# Reshaping a minibinder's interface with a GGDEF domain-containing protein

The target was a GGDEF domain-containing protein from Gammaproteobacteria, and the sequence used may represent only part of it. Its binding site was built mostly from loops and helices, with aromatic side chains lying among charged ones.

Target sequence: MDSNKQPVLGENSAVLAENELLLRQRDFLLQLRLMDKVLLQSIANSDNSINFCDRLVKQVWALFPAVVRPCLFWCDKDLTSWRILNYLDWPECCSSGAGEVAHPPKSLVTFVASPSRQFGFENNLSSRLDWADWSDVIQSYQLDECALVSVQDSHGGWLTLGLFSSECSVTEEEHFYRWAIEQVLHSVDDWVRAMLNRQSMDVILQETTDKETGLLLPHAFNNAIDMMLKDARRYFQRLAFVTVFVKSNVDVAELKHLSDTLTSTLRDNDLLARTDEREFVMAMRIAQLDDGLIVARKIESALLAADPAQIAALNEGVSIGVSFYPEQASHNRLYITSKAAAEAVTEKTGYRLELYGQFVKNIEDAYSL

The starting design was a 76-residue minibinder with two helices: MDLDKLERIVKEFFDGLEENFKTFKENLEKAIEKAKEGASEGLLERNLENAENDFMDNFPAIVFRFELALRILMKQ

The two are predicted to dock like this:
């Protein structure tokens, strides 16, 4: 292996490496500019602060696939009530099923309480006492570093984005990701400030239903499912969790009709929320697994019977996925599993139940001995 | 009735219970170990509660899986 092809090889290699880095940085800045457009349009279209935060987290995930894990925190002005807004992306040891954080990392609390610091940077998370309350997630996801940016709401609360990552052993990758993370921190500061100036997060978090549809807002659904799971554990009850995915966009005019159709399949104590433009979630107490099958068929029938003139989005079809508690023991597992079941649907409109790692249309098919 | 299948179903049921109790014990031991390593009293309480909740979630899941397996076997 002879690398002395010529005395200037090191210089040529350094120039090529610098050019590759510059191209990579350019491509990242172009992605960030597209993200600016998406998020500024979200603000201009009067999206509420919760929907904006969901979109923000999804955009950050897209910038750093498998490298950086975003965690979006909300806390009150007194720093006593903490919540993870994207708690479904994080293990249950971080928060309750509703996203409440009983014991936020001390370093995070200190960062938010120090108004003179624009950004926070932490490393060696696994060996620090001020991160010990998060040791399980740090170990489980092999996290070592985090970068923080925090923006104060008009009512005094704080929205804080944490960008968590593993230690990078390759120097060139480390330099790129540090630079990229700093670009994101500056952009997030601007975007969140613009959003919070338009709408207070503290105000929107007190609402429970969408006035247009009557559906639960995501945070209200999260609180309700957390309580439903606690009751189910206490009384050894079964729950069904349903994800409904509409295969085309639902127009604003059609949204009310679709919401009413889904609501018509539910009892008074059943939960229904919209989690994304094409995605709805439901939760209900059931007596036996057969009840989950009945619910899936009822939803399918209601959607197939809907007037296509009122809900044209249903013409491309709907996928329905069902998961069950206690087979899936948390809100996060219920959601991920029901979503996977919906994704396993191959027909235009249909359903699948997840049982023991299988996606089936009938309960007896789940145990293929 | 396929008695070999029934025997396997019974074995899986008791293995599941044994694993659930083993996991519960391990989670409790880990929570205590982390408290000795400097984890806060609040984290200890959370970890103990999570260990108990995990055990109480898994127990009915194991029972329900056994019931379903028997239901399927009895229809054959």
């Amino acid at each position: 292996m002879d690398s002395n092809k010529q005395p200037v090889l090191g210089e040529n290699s350094a120039v090529l490496a610098e050019n590759e880095l510059l191209l990579r940085q350019r491509d990242f800045l172009l992605q960030l500019r597209l993200m600016d457009k998406v998020l500024l349009q979200s603000i201009a279209n009067s999206d509420n602060s919760i929907n904006f935060c969901d979109r923000l987290v999804k955009q950050v995930w897209a910038l750093f696939p498998a490298v950086v894990r975003p965690c979006l925190f909300w806390c009150d002005k007194d720093l006593t009530s903490w919540r993870i807004l994207n708690y479904l992306d994080w293990p249950e040891c971080c928060s309750s099923g509703a996203g409440e954080v009983a014991h936020p990392p001390k370093s995070l609390v200190t960062f938010v309480a120090s108004p003179s610091r624009q950004f926070g940077f932490e490393n060696n998370l696994s060996s620090r006492l001020d991160w010990a309350d998060w040791s399980d997630v740090i170990q489980s996801y092999q996290l070592d570093e985090c970068a923080l940016v925090s923006v104060q709401d008009s009512h005094g609360g704080w929205l804080t984005l944490g960008l968590f990552s593993s230690e990078c052993s390759v120097t060139e990758e480390e330099h790129f990701y540090r630079w990229a993370i700093e670009q994101v921190l500056h952009s997030v500061d601007d975007w969140v400030r613009a959003m919070l100036n338009r709408q207070s997060m503290d105000v929107i978090l007190q609402e429970t239903t969408d006035k247009e549809t009557g559906l639960l807002l995501p945070h209200a659904f999260n609180n309700a499912i957390d309580m439903m799971l606690k009751d189910a554990r206490r009384y050894f009850q079964r729950l069904a969790f349903v994800t409904v995915f509409v295969k085309s966009n639902v127009d604003v005019a059609e949204l009310k009709h679709l919401s009413d159709t889904l609501t018509s399949t539910l009892r008074d104590n059943d939960l229904l929320a919209r989690t994304d433009e094409r995605e709805f979630v439901m939760a209900m107490r059931i007596a036996q697994l057969d009840d989950g099958l009945i619910v899936a068929r009822k939803i399918e029938s209601a959607l197939l019977a809907a007037d296509p003139a009122q809900i044209a989005a249903l013409n491309e079809g709907v996928s329905i996925g069902v998961s069950f508690y206690p087979e899936q023991a948390s809100h996060n597992r219920l959601y991920i599993t029901s979503k996977a079941a919906a994704e396993a649907v191959t027909e235009k409109t249909g359903y699948r139940l997840e049982l023991y790692g299988q996606f089936v249309k009938n309960i007896e098919d789940a145990y293929s001995l | 009735m396929d008695l070999d299948k029934l025997e396997r179903i019974v074995k899986e049921f008791f293995d599941g219970l044994e694993e659930n109790f083993k996991t519960f014990k391990e989670n409790l031991e880990k929570a205590i170990e982390k408290a000795k390593e400097g984890a806060s009293e609040g984290l200890l309480e959370r970890n103990l509660e999570n260990a108990e909740n995990d055990f109480m979630d898994n127990f009915p899941a194991i029972v329900f899986r056994f019931e379903l397996a028997l239901r399927i076997l009895m229809k054959q």

All structures and effects on binding described here came from computation, and none was measured in an experiment. Each change was made to the current lead, meaning the best design up to that point.

## Along the binder's second helix

The first design carried N47D, early in helix 2, and predicted binding was unchanged. Neither asparagine nor aspartate kept in contact with the target, so the added negative charge had no evident partner. The starting design remained the current lead.

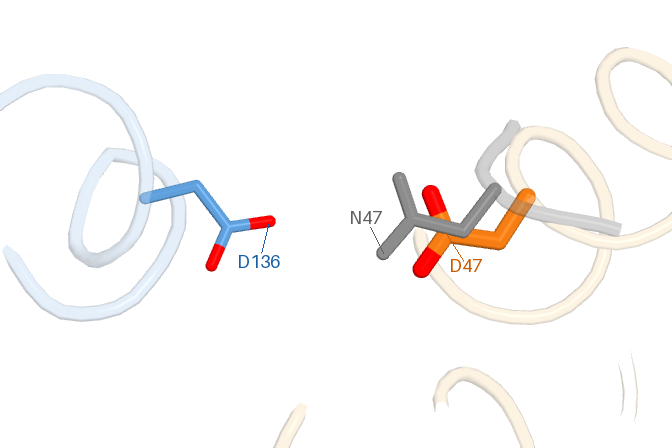
Binder change N47D is shown with target D136, with the old side chain gray, the new one orange and the target residue blue. These views use one predicted model apiece and draw its polar contacts as dashes; the text follows the consensus of the predictions, so the two can differ.

L43K, a turn earlier, came out behind in the prediction. Leucine had rested against target D133. A lysine might seem a natural partner for that acid, but the design could not be placed reliably on the target, leaving no contacts to explain the loss. Leucine stayed.

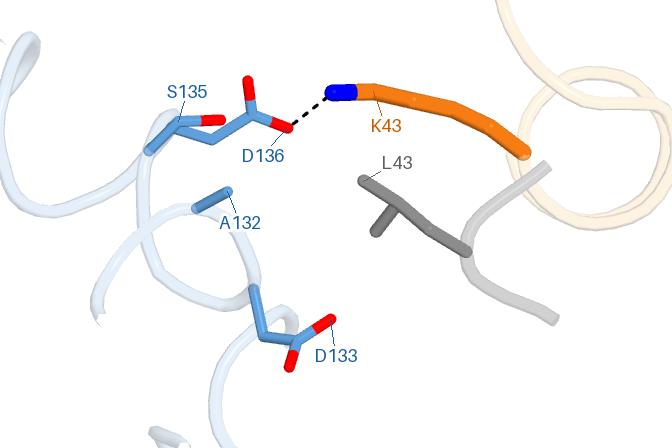
Binder change L43K is shown with target A132, D133, S135 and D136.

Farther along the helix, R65F was predicted to diminish binding sharply. Arginine had lain against target Y356, whereas the phenylalanine design had no trustworthy binding arrangement. The cause therefore remained unclear, and the change was dropped.

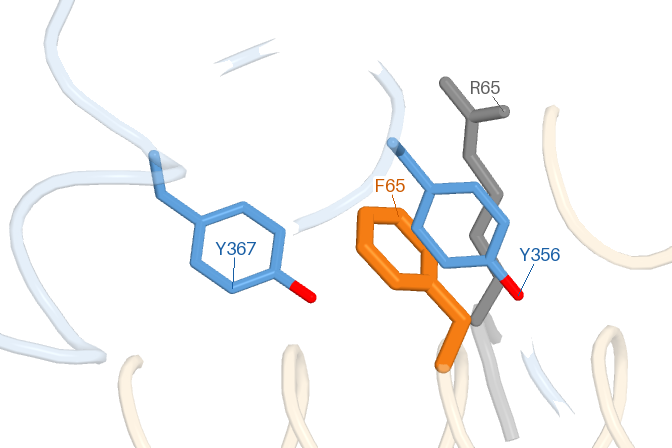
Binder change R65F appears with target Y356 and Y367.

## The patch around target F236 and its flanks

With P60M, in the middle of helix 2, the modelled interaction got stronger. Proline had touched target F236 and P326. Methionine kept both and extended to target Q237 and Y325, while binder F64 gained contact with target F236. The longer, flexible, nonpolar side chain probably fitted this ring-lined patch more fully, and removing a proline may also have eased the helix. This design became the current lead.

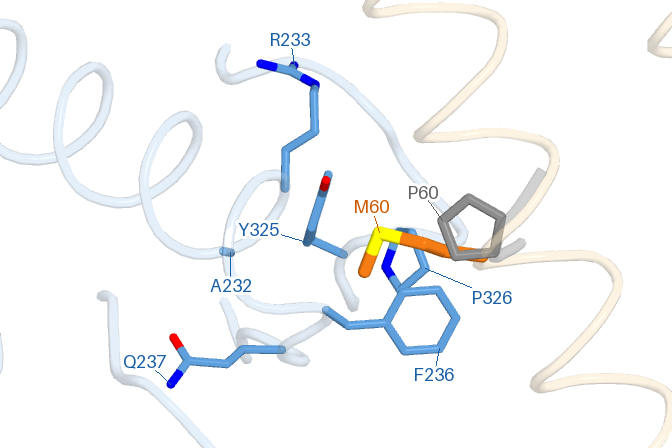
Binder change P60M is shown among target residues including F236, Q237, Y325 and P326.

L43S, made with M60 in place, left predicted binding about the same. Where leucine had leaned on target D133, the small, polar serine only grazed target H103 and D133. The leucine contact apparently contributed little, and the change was not kept.

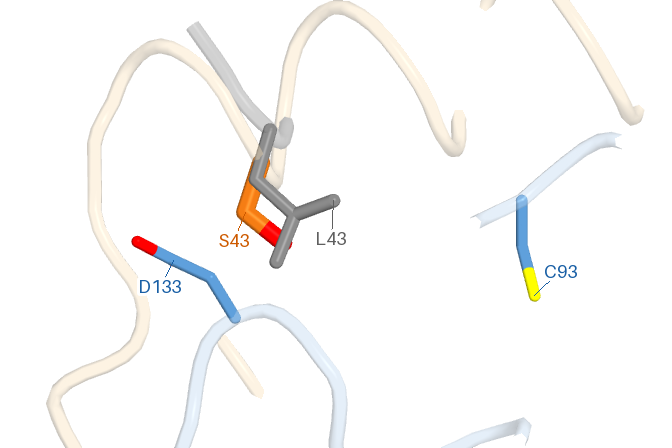
Binder change L43S is drawn with target C93 and D133.

The next design, M60N, reduced predicted binding. Asparagine still met target F236 and P326, but it lost target Q237 and exchanged methionine's packing against target Y325 for a hydrogen bond. Contacts elsewhere were both gained and lost, with binder E12 giving up its hydrogen bond to target Y367. A short, polar group seemed a poor replacement for methionine's nonpolar reach, and M60 was retained.

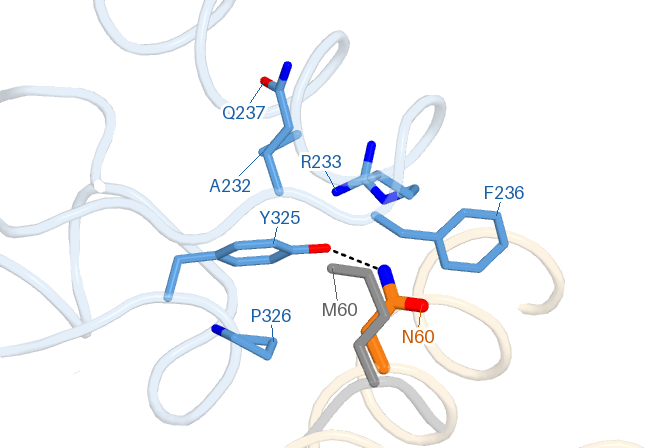
Binder change M60N appears with target residues including F236, Q237, Y325 and P326.

## From the middle of helix 2 to the binder's tail

R65T came out level with the current lead in the prediction. Like arginine in that lead, threonine touched target Y356 and Y367, and its hydroxyl added a hydrogen bond to Y356. Binder R8 also reached target L369. These additions brought no net computed benefit, so arginine stayed, although its length and charge appeared dispensable.

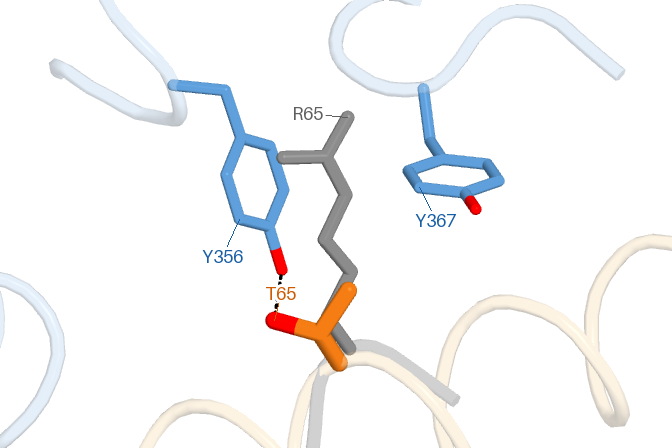
Binder change R65T is shown with target Y356 and Y367.

At the binder's last residue, Q76I was expected neither to help nor to hurt. Glutamine had only brushed target L369, and isoleucine made no lasting contact. The hydrophobic side chain apparently found no target surface to cover, and it was not adopted.

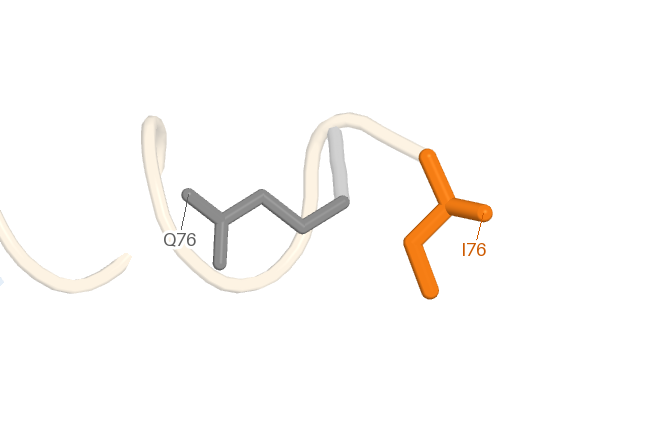
Binder change Q76I is shown with the old binder laid onto the new pose and no target residue close enough to draw.

The modelled interaction got weaker with F64R, in helix 2. Phenylalanine had nestled against target F236, R238 and P326. Arginine kept the latter two and formed a hydrogen bond to the backbone of target F236, but it brought a positive charge close to target R238. Repulsion and the missing aromatic ring plausibly outweighed the new bond, although contacts elsewhere shifted too. The current lead kept F64.

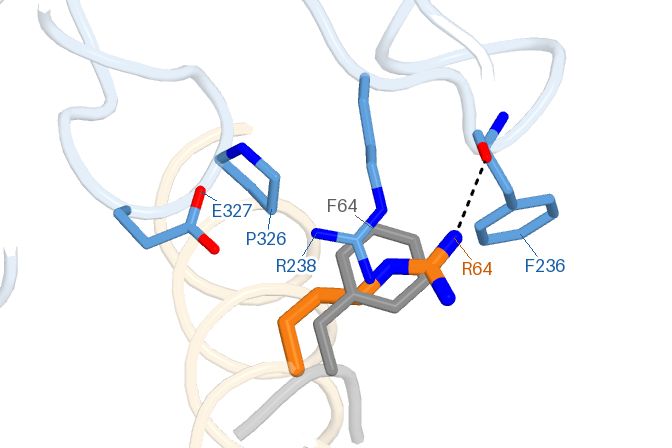
Binder change F64R is drawn with target F236, R238, P326 and E327.

R71S, near the end of helix 2, made no appreciable difference to predicted binding. Arginine had formed salt bridges with target D290 and E364, while serine held no persistent contact. Salt bridges near an interface's edge often add little because water competes for the charges, which may have applied here. The change was set aside.

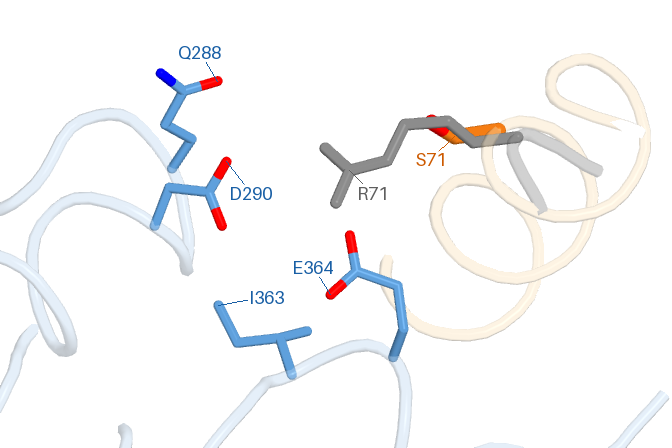
Binder change R71S appears with target Q288, D290, I363 and E364.

## Facing target F236 and R238

M60F came out behind the current lead in the prediction. Phenylalanine reached the same target residues as methionine: F236, Q237, Y325 and P326. Its neighbours differed, however, as binder F59 and F64 lost contact with target F236 while binder M56 gained it. The rigid ring may have disturbed a shared fit that flexible methionine allowed. M60 again stayed.

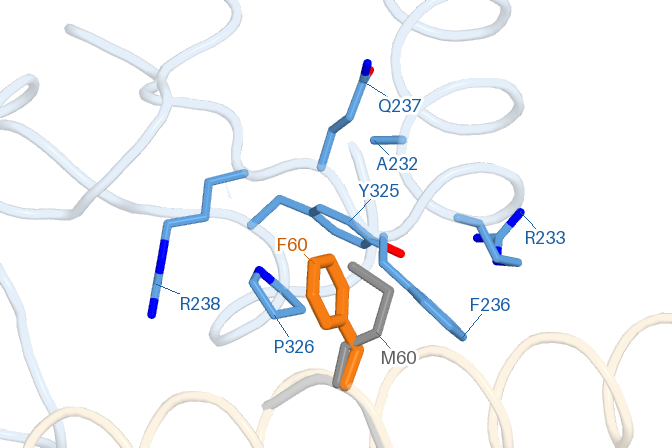
Binder change M60F is shown among target residues including F236, Q237, Y325 and P326.

Next door, F59H left predicted binding essentially unchanged. Histidine lay against target F236 as phenylalanine had, and binder S40 gained a hydrogen bond to target D133. A smaller, more polar ring seemed adequate here, but it was not carried forward.

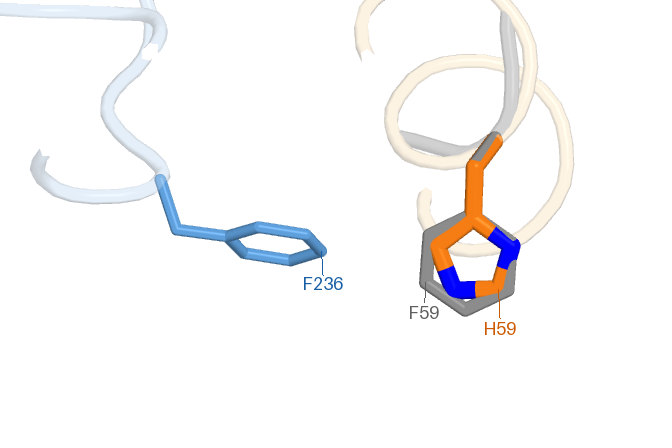
Binder change F59H is drawn with target F236.

L68D, later in helix 2, was predicted to boost binding. Leucine had made nonpolar contacts with target Y356 and I363. Aspartate instead formed a salt bridge with target R238 and touched target L289, while binder M60 gained contact with target R233.

The new acid also sat near the negatively charged target E327, and some contacts disappeared, including those of binder E12 and R65 with target Y367. Pairing with target R238, beside the nonpolar patch, probably outweighed these costs. This design, carrying P60M and L68D, became the current lead.

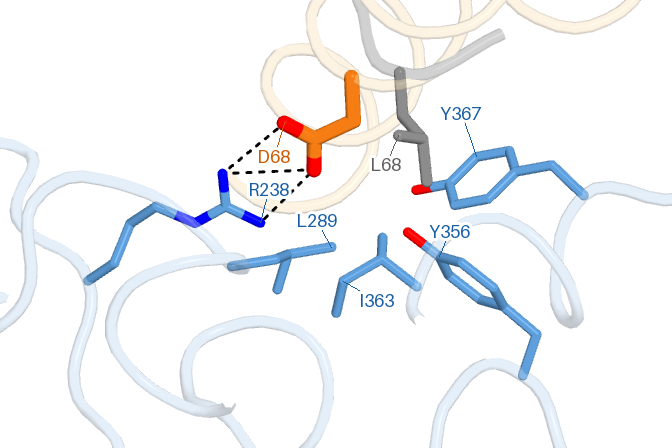
Binder change L68D is shown with target R238, L289, Y356, I363 and Y367.

## Around the margins of the interface

In helix 1, T23S had no clear effect on predicted binding. Neither threonine nor serine engaged the target steadily, so removing a methyl group presumably mattered little to the interface. Threonine was retained.

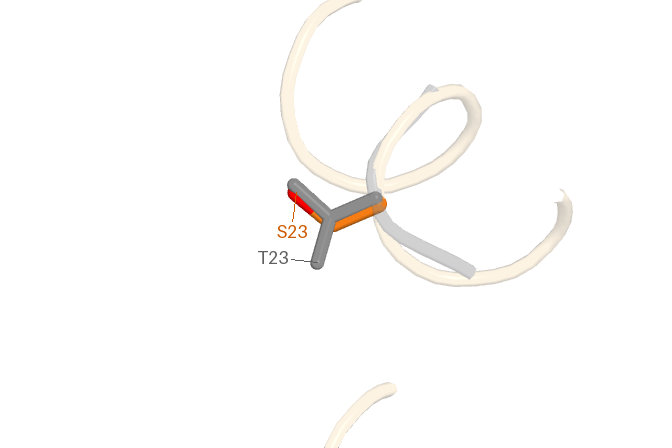
Binder change T23S is shown with no target residue near enough to draw.

The R65Y design, in helix 2, drew about even with the current lead in the prediction and was not kept. Arginine had touched target Y356, and tyrosine reached both Y356 and target Y367. Aromatic bulk alone therefore could not account for the earlier R65F result. Tyrosine's hydroxyl or the intervening changes might have mattered, but no design separated these possibilities.

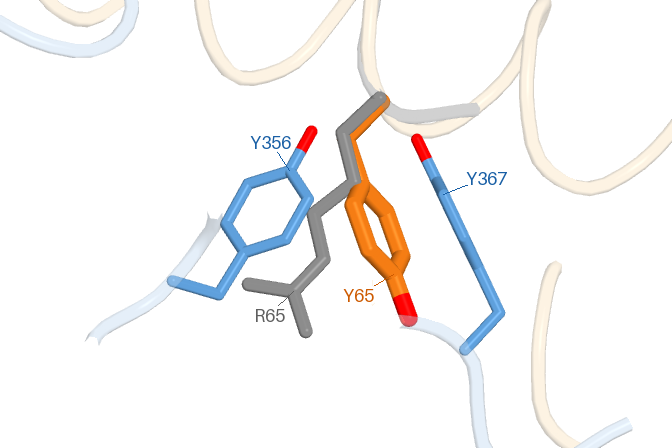
Binder change R65Y appears with target Y356 and Y367.

With A51V, also in helix 2, the modelled interaction stayed about as strong. Alanine had no stable contact with the target, and the bulkier valine gained none, so the current lead stood.

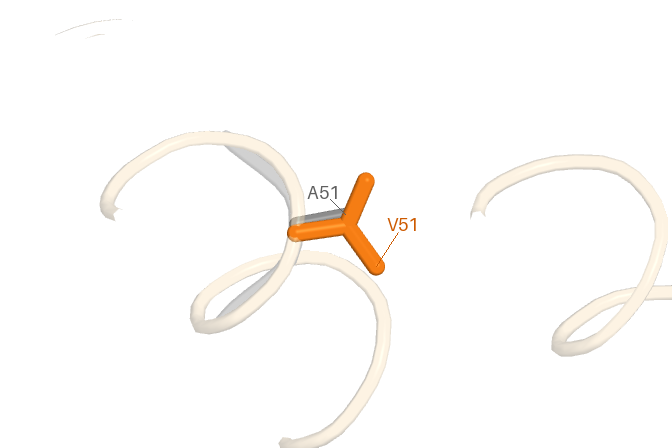
Binder change A51V is shown with no target residue close enough to include.

## The interface as a whole

The best design overall combined P60M and L68D. It came out far ahead of the starting design in the prediction, and its interface was modelled with confidence.

Final sequence: MDLDKLERIVKEFFDGLEENFKTFKENLEKAIEKAKEGASEGLLERNLENAENDFMDNFMAIVFRFEDALRILMKQ

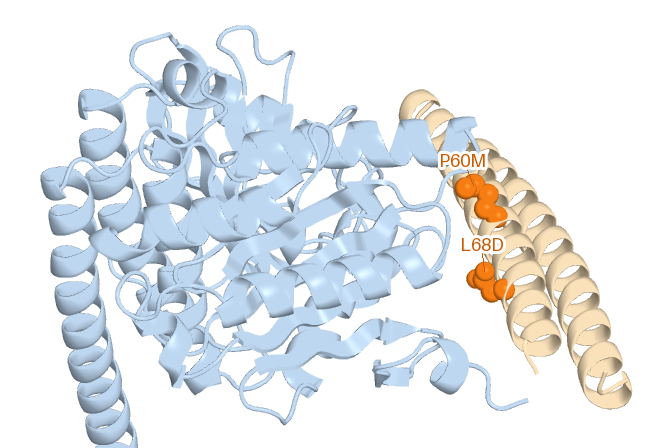
The whole final complex is shown with the target pale blue, the binder pale orange and the side chains changed by P60M and L68D as orange spheres.

The predictions favored a helix that covered the target's F236, Y325 and P326 patch with nonpolar side chains and offered acids to the nearby arginines. At binder position 60, flexible methionine did better than proline, polar asparagine or rigid phenylalanine. Near target R238, they preferred phenylalanine to arginine at binder position 64 and aspartate to leucine at 68. Binder D57 similarly paired with target R233 and hydrogen-bonded to target Y325, although its contribution was never tested.

Other binder positions were more permissive in the models: 59 accepted histidine, 43 and 71 accepted serine, and 65 accepted threonine or tyrosine. Lysine at 43 and especially phenylalanine at 65 were disfavored in the starting design, for unresolved reasons. Overall, the predictions favored preserving the nonpolar fit of binder M60 and F64, giving target R238 an acidic partner at binder position 68, and avoiding a positive charge at 64.